Interviewer: The target is the 16S rRNA methyltransferase RsmD from Bacillaceae, and the design is a 71-residue minibinder.

Target sequence: MRIISGEFKGRQLKAVPGMNTRPTSDKVREAFFHGTGPYFEGGLFLDLFGGSGAVGLEALSRGFERAVFVERNGKAFAVLKENVNKTGAGDRAELYRSEAGRALKAAVGRELVFDMIYMDPPYDDDSYEEKISYIADNGLLHSDGLLAAEHRNDKQLPEEISGLKLLRRMDYGSTALTLYQH

Starting design: NPSGRWIMAPGEKPPENAEEFAAAVRRVLREKGPKRALRLLRMILRMYPDDEELRALAERAERELAEEEAQ

A model of the two together, with the target as the first chain:
Amino acid sequence: MRIISGEFKGRQLKAVPGMNTRPTSDKVREAFFHGTGPYFEGGLFLDLFGGSGAVGLEALSRGFERAVFVERNGKAFAVLKENVNKTGAGDRAELYRSEAGRALKAAVGRELVFDMIYMDPPYDDDSYEEKISYIADNGLLHSDGLLAAEHRNDKQLPEEISGLKLLRRMDYGSTALTLYQH
Amino acid sequence: NPSGRWIMAPGEKPPENAEEFAAAVRRVLREKGPKRALRLLRMILRMYPDDEELRALAERAERELAEEEAQ
């Protein structure tokens, strides 16, 4: 698994054991950033279910100024830390070993406002609406920001959640991305 | 570009090398002004820190920004 474009292009990332990144995952990441960027002139990124850090590190590589990574699993968090170090992005990355809901509450307390939020919760997690509603209700997404929810293609997320409106849905085989904005 | 996004038109291909980035920056400098061009150049120069044309564009954009602020 590697960074696709930008400052860190071609750098190899470790995969989380049992969560191998396949060419399909690389294709979804490439299509997402191509469709929403492909480059950025700054901003704050949230990778709410960080895993290996591939999404948030790609965002930094493509020009985001800072990225916050949240990962609750200890083994995955160790891989995330290693990947951040391998890219040299340590001074632009904030790493939190935490459950996503707790991390969102902490972000509210810090008055953080994200320009882009990406969420790819575990397959059996059904809390999309809850977390997106919390993000909208607590000002965590910049008024011009984008929220991306990665989910199975057989799931349909609501057209509107707490004032955030579905901007578009992108389908990539068994995986879909639903984008929200104010 | 309200969220720091460098938005490409539908079907437009992103720059893939320093020469293509320089062309894009020249367009931004002409159409959006030196402040926006400098924000992009900060990101681009991380990818191509030693490129002479991109450095020259940054110097040009800095001069143009200074001239605008002096007015």

How does the binder sit?

Designer: Its N-terminal loop runs along the target's loop from P38 to E41, with binder G4 and W6 making backbone hydrogen bonds to target E41 and Y39. Binder F21, in the first helix, also rests on Y39. The second helix brings R36, R39 and L40 to target E41, then reaches toward target G6 and E7. None of these binders has been made or tested, so every structure and binding effect is a prediction.

Interviewer: Binder R46, in the second helix, lies against target E7, near the like charge of target R92. Could R46Q give a tighter hold?

Designer: No, the predicted hold is far looser, with no reliable pose. Glutamine removes the possible repulsion from R92, but the arginine's reach or its attraction to acidic neighbours may matter more.

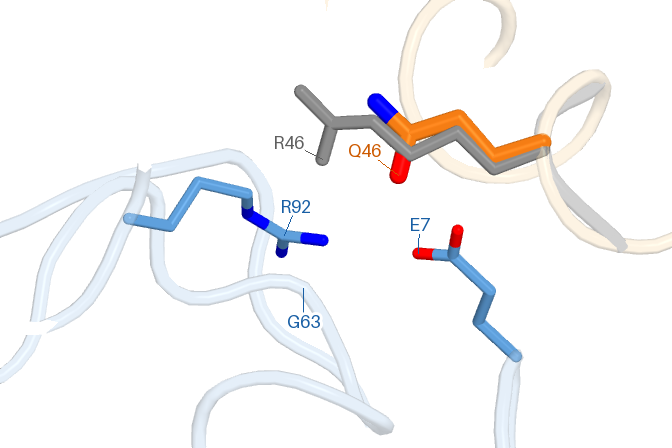
R46Q laid onto the earlier pose near target E7, G63 and R92, with the old side chain gray, the new one orange and target residues blue. Dashes in these pictures mark polar contacts in a single prediction; some don't hold up in repeat predictions, and the text doesn't count them.

Interviewer: Binder S3 touches target D144, and F21 rests on target Y39. If the working design acquires S3G+F21I, which way does binding move?

Designer: Sharply downward, most likely, and the binder's placement becomes uncertain. Glycine may loosen the loop, or isoleucine may cover the tyrosine poorly, but this candidate cannot separate the two.

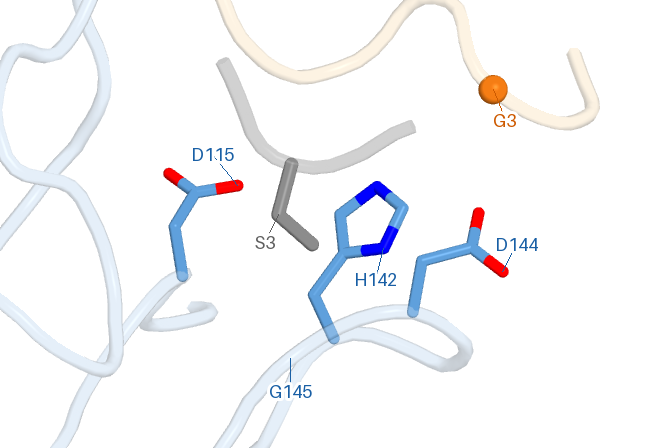
S3G laid onto the earlier pose near target D115, H142, D144 and G145.

Interviewer: Next is P15E+R46E. The binder's loop residue P15 only grazes target Y39, while R46 sits by target E7 and R92. Does this candidate bind less well than the working design?

Designer: Yes, it is predicted to bind far less well, with no dependable pose. A glutamate beside E7 could be repelled, though losing the proline's rigidity may contribute too.

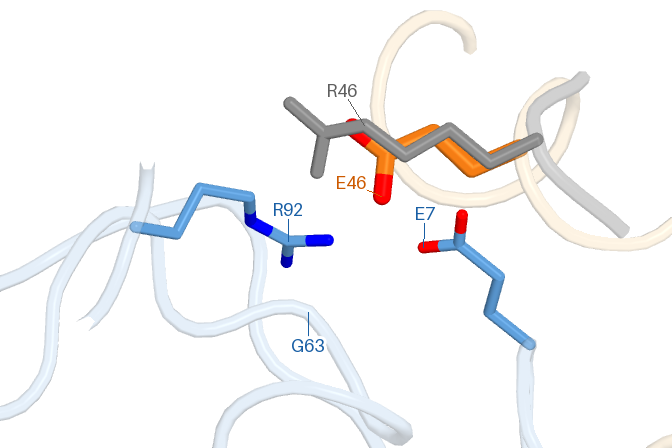
R46E laid onto the earlier pose near target E7, G63 and R92.

Interviewer: Binder R5, in the N-terminal loop, lies against target F40 and L146. Does R5F leave binding unchanged?

Designer: No, predicted binding goes down. An aromatic ring might seem suited to those hydrophobic neighbours, but no trustworthy pose emerges to show what happens to it.

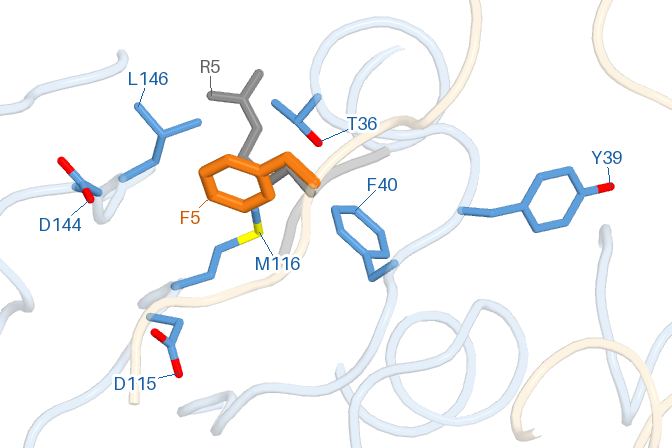
R5F near target T36, Y39, F40 and L146.

Interviewer: Binder G4 offers only its backbone hydrogen bond to target E41. Imagine a version differing only by G4I. How does its affinity compare?

Designer: Its predicted affinity is higher. The hydrogen bond stays, and isoleucine nestles against target G42, G43, F64 and D115, probably filling space that glycine leaves empty. Binder R46 also gains contact with target R92, while S3 leaves target D144. The working design now carries G4I.

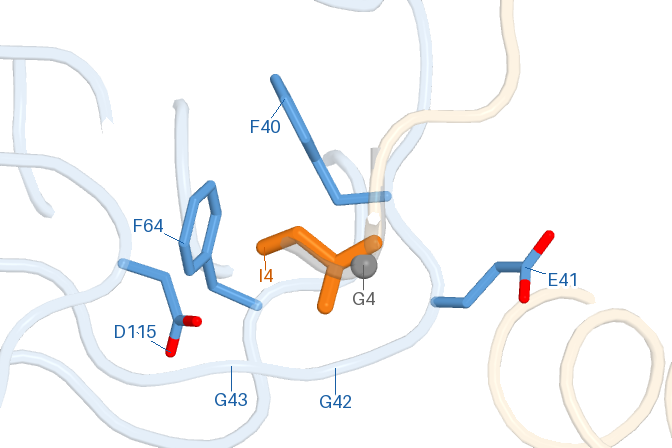
G4I among target F40, E41, G42, G43, F64 and D115.

Interviewer: With I4 against those target glycines, F64 and D115, could I4M tighten the hold?

Designer: No, the modelled hold is looser. Methionine keeps the backbone bond and reaches F64 and D115, but loses G42 and G43. Branching close to the backbone seems to fit this spot better than a flexible chain.

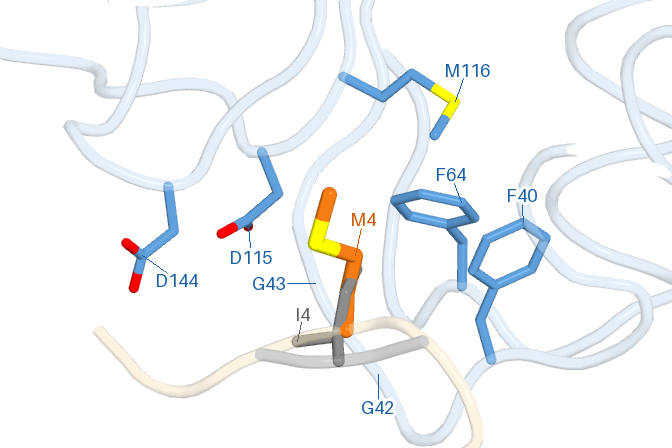
I4M near target G42, G43, F64 and D115.

Interviewer: Binder R5 now touches target T36 and F40. Where would R5A move binding?

Designer: Probably nowhere; the prediction stays about flat. Alanine keeps F40 and gives up T36. Binder N1, P2 and S3 pick up target T36, M116 and D144 respectively, while I4 loses target G42. These shifts may offset each other. The working design keeps R5.

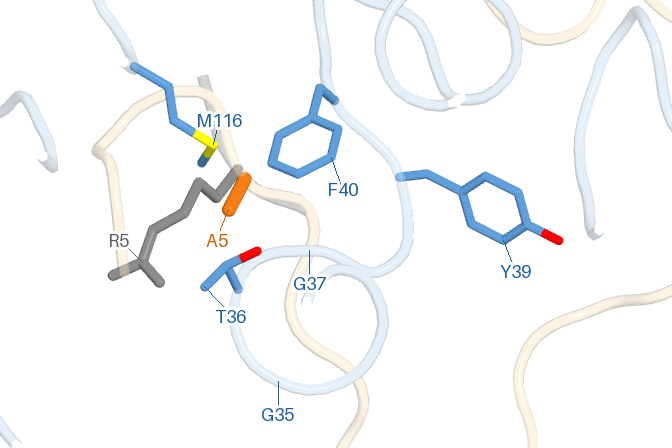
R5A near target T36, Y39 and F40.

Interviewer: From that same arginine on target T36 and F40, does R5Q bind less well?

Designer: Yes, far less well in the prediction, and without a settled pose. Since alanine is tolerated, lost charge or length alone cannot be the reason. The contacts leave this unexplained.

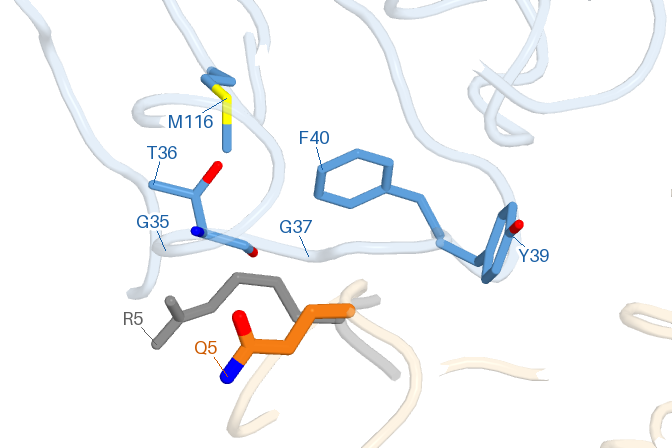
R5Q near target T36, G37, Y39 and F40.

Interviewer: Binder L40, in the second helix, leans on target E41. Does L40V leave binding unchanged?

Designer: No, computed binding falls. Valine still touches E41, and binder R46 even gains a salt bridge to target E65. Valine's shorter reach or weaker preference for helices could be responsible, but the contacts don't settle it.

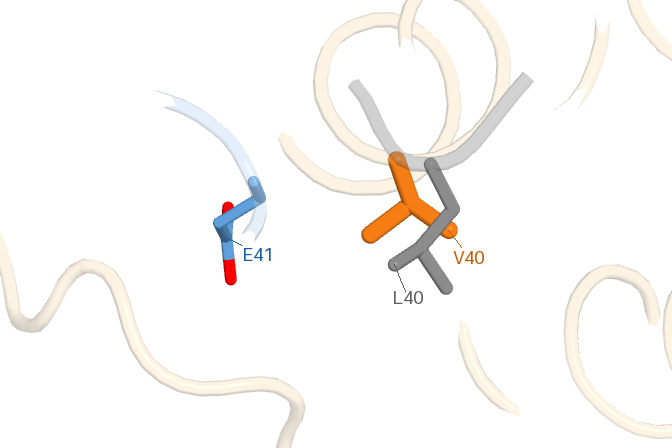
L40V beside target E41.

Interviewer: Binder R36 lies against target E41 and forms a salt bridge with it. How would a version with R36M compare in affinity?

Designer: Its expected affinity is much lower, and its position on the target is unresolved. Methionine is long but uncharged, which suggests this design depends on the charge pairing.

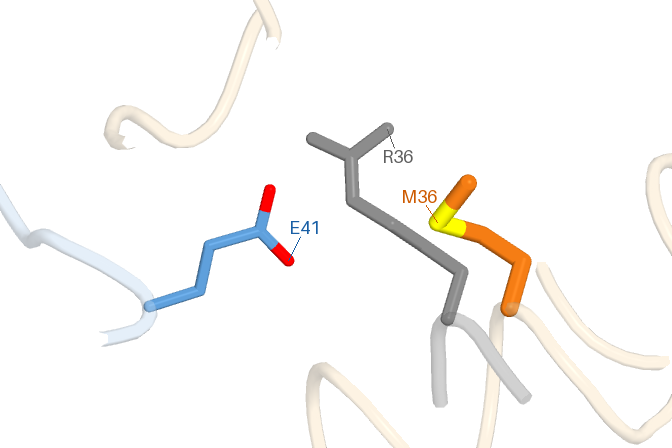
R36M beside target E41.

Interviewer: Back at binder L40, resting on target E41, could L40K give a tighter hold?

Designer: Yes, a far tighter predicted hold. Lysine keeps the contact and adds a salt bridge to E41, which neither leucine nor valine can make. Binder R36 eases away from E41, and M47 gains target Y39. The bridge from R46 to target E65 appears too, but it also does with valine, so lysine's charge is the likelier cause. L40K joins G4I in the working design.

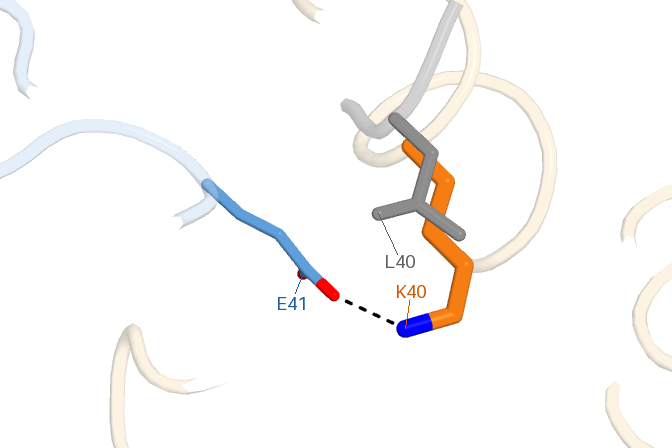
L40K beside target E41.

Interviewer: In the binder's loop, I7 brushes target G37 and M8 rests on target P38. Which way would I7R+M8F move binding?

Designer: Upward, most likely. R7 only skims target G37 and P38, while F8 lies against both P38 and Y39. Binder K40 loses its close packing on target E41 but keeps the salt bridge. Aromatic packing is a plausible source of the gain, though neither substitution is isolated. Both enter the working design.

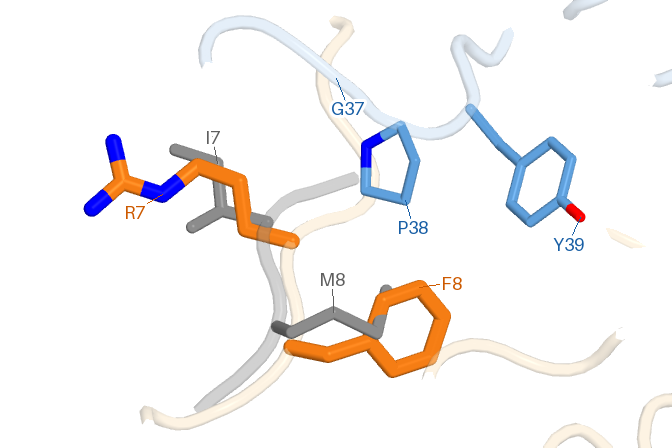
I7R+M8F near target G37, P38 and Y39.

Interviewer: Binder F21 rests on target Y39, and R36 now has only a glancing contact with target E41. Does F21Y+R36P bind less well?

Designer: Yes, the prediction is weaker. Y21 stays on Y39, and P36 hardly meets E41. Binder P14 gains target Y39, and E16 forms a salt bridge with target K9, yet binding does not benefit overall. Proline may disturb the helix, or the added hydroxyl may fit poorly.

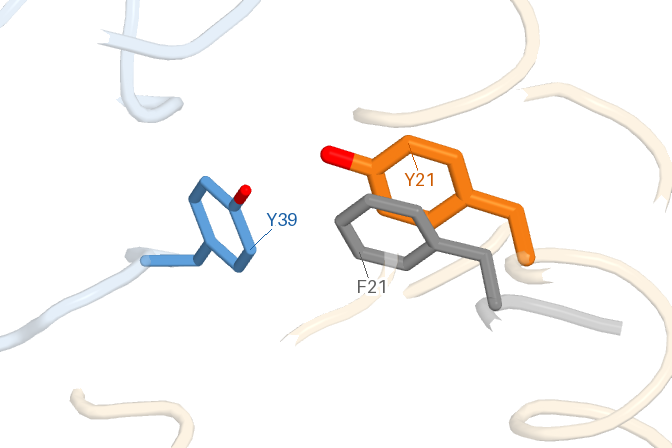
F21Y beside target Y39.

Interviewer: Binder I4 contacts target F40, G42, G43, F64 and D115, with its backbone bonded to E41. R5 touches target T36 and F40. Does I4H+R5N leave binding unchanged?

Designer: No, modelled binding drops. Histidine retains only the backbone bond. Asparagine stays on F40 and hydrogen bonds to the backbone of T36, and binder K40 settles back against target E41. The lost isoleucine packing is a likely cost, as with methionine, but R5N may share the blame.

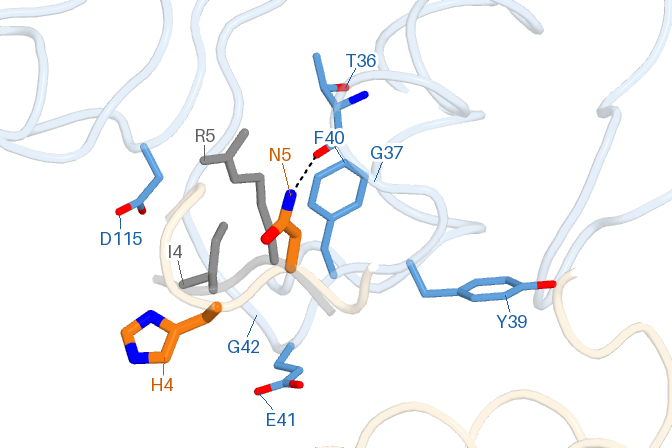
I4H+R5N near target T36, F40, E41, G42 and D115.

Interviewer: Binder F8 covers target P38 and Y39, and M47, in the second helix, touches target G6, E7 and Y39. How would a version with F8Y+M47K compare?

Designer: Its predicted affinity is much lower, with no convincing pose. Both substitutions put polar groups where nonpolar side chains lie against the target, and either could be costly.

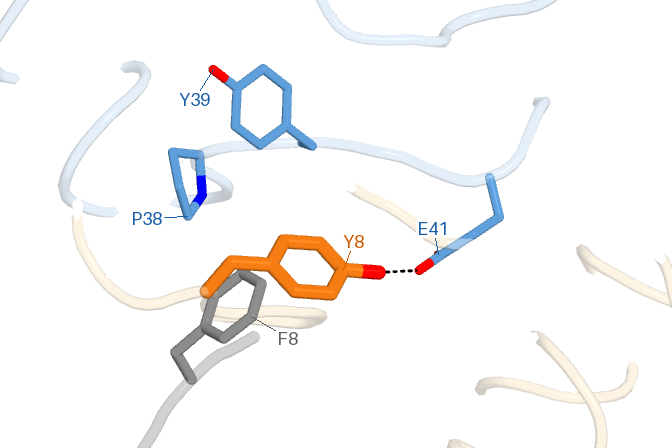
F8Y near target P38, Y39 and E41.

Interviewer: Which design comes out best overall?

Designer: The one carrying G4I+I7R+M8F+L40K. It is predicted to bind far better than the start, and its modelled interface is confident.

Final design: NPSIRWRFAPGEKPPENAEEFAAAVRRVLREKGPKRALRKLRMILRMYPDDEELRALAERAERELAEEEAQ

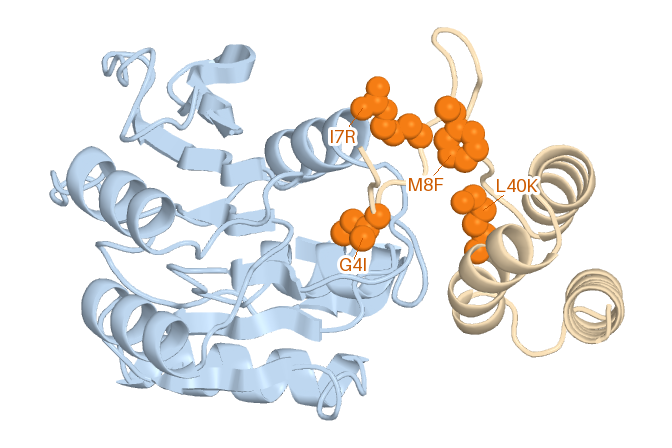
The final complex, with the target pale blue, the binder pale orange and the side chains that differ from the start as orange spheres.

Interviewer: So what does this target want from a binder?

Designer: The predictions favor a loop that hydrogen bonds to the backbone of target Y39 and E41 through binder positions 6 and 4. Position 4 does best with isoleucine, a branched hydrophobic side chain against target G42, G43 and F64. Target Y39 is covered by aromatic and nonpolar groups from binder W6, F8, F21, M43 and M47, although their separate contributions are unknown. Target E41 favors long, positive partners, supplied by binder R39 and K40, and binder position 46 favors keeping its arginine near target E7.

They argue against glycine or methionine at binder position 4, phenylalanine or glutamine at 5, valine at 40 and glutamine at 46. Removing the charge at 36 is disfavored, at least before K40 is present. More tentatively, since the evidence comes from paired substitutions, they favor avoiding new polar groups around target Y39 and proline at binder position 36.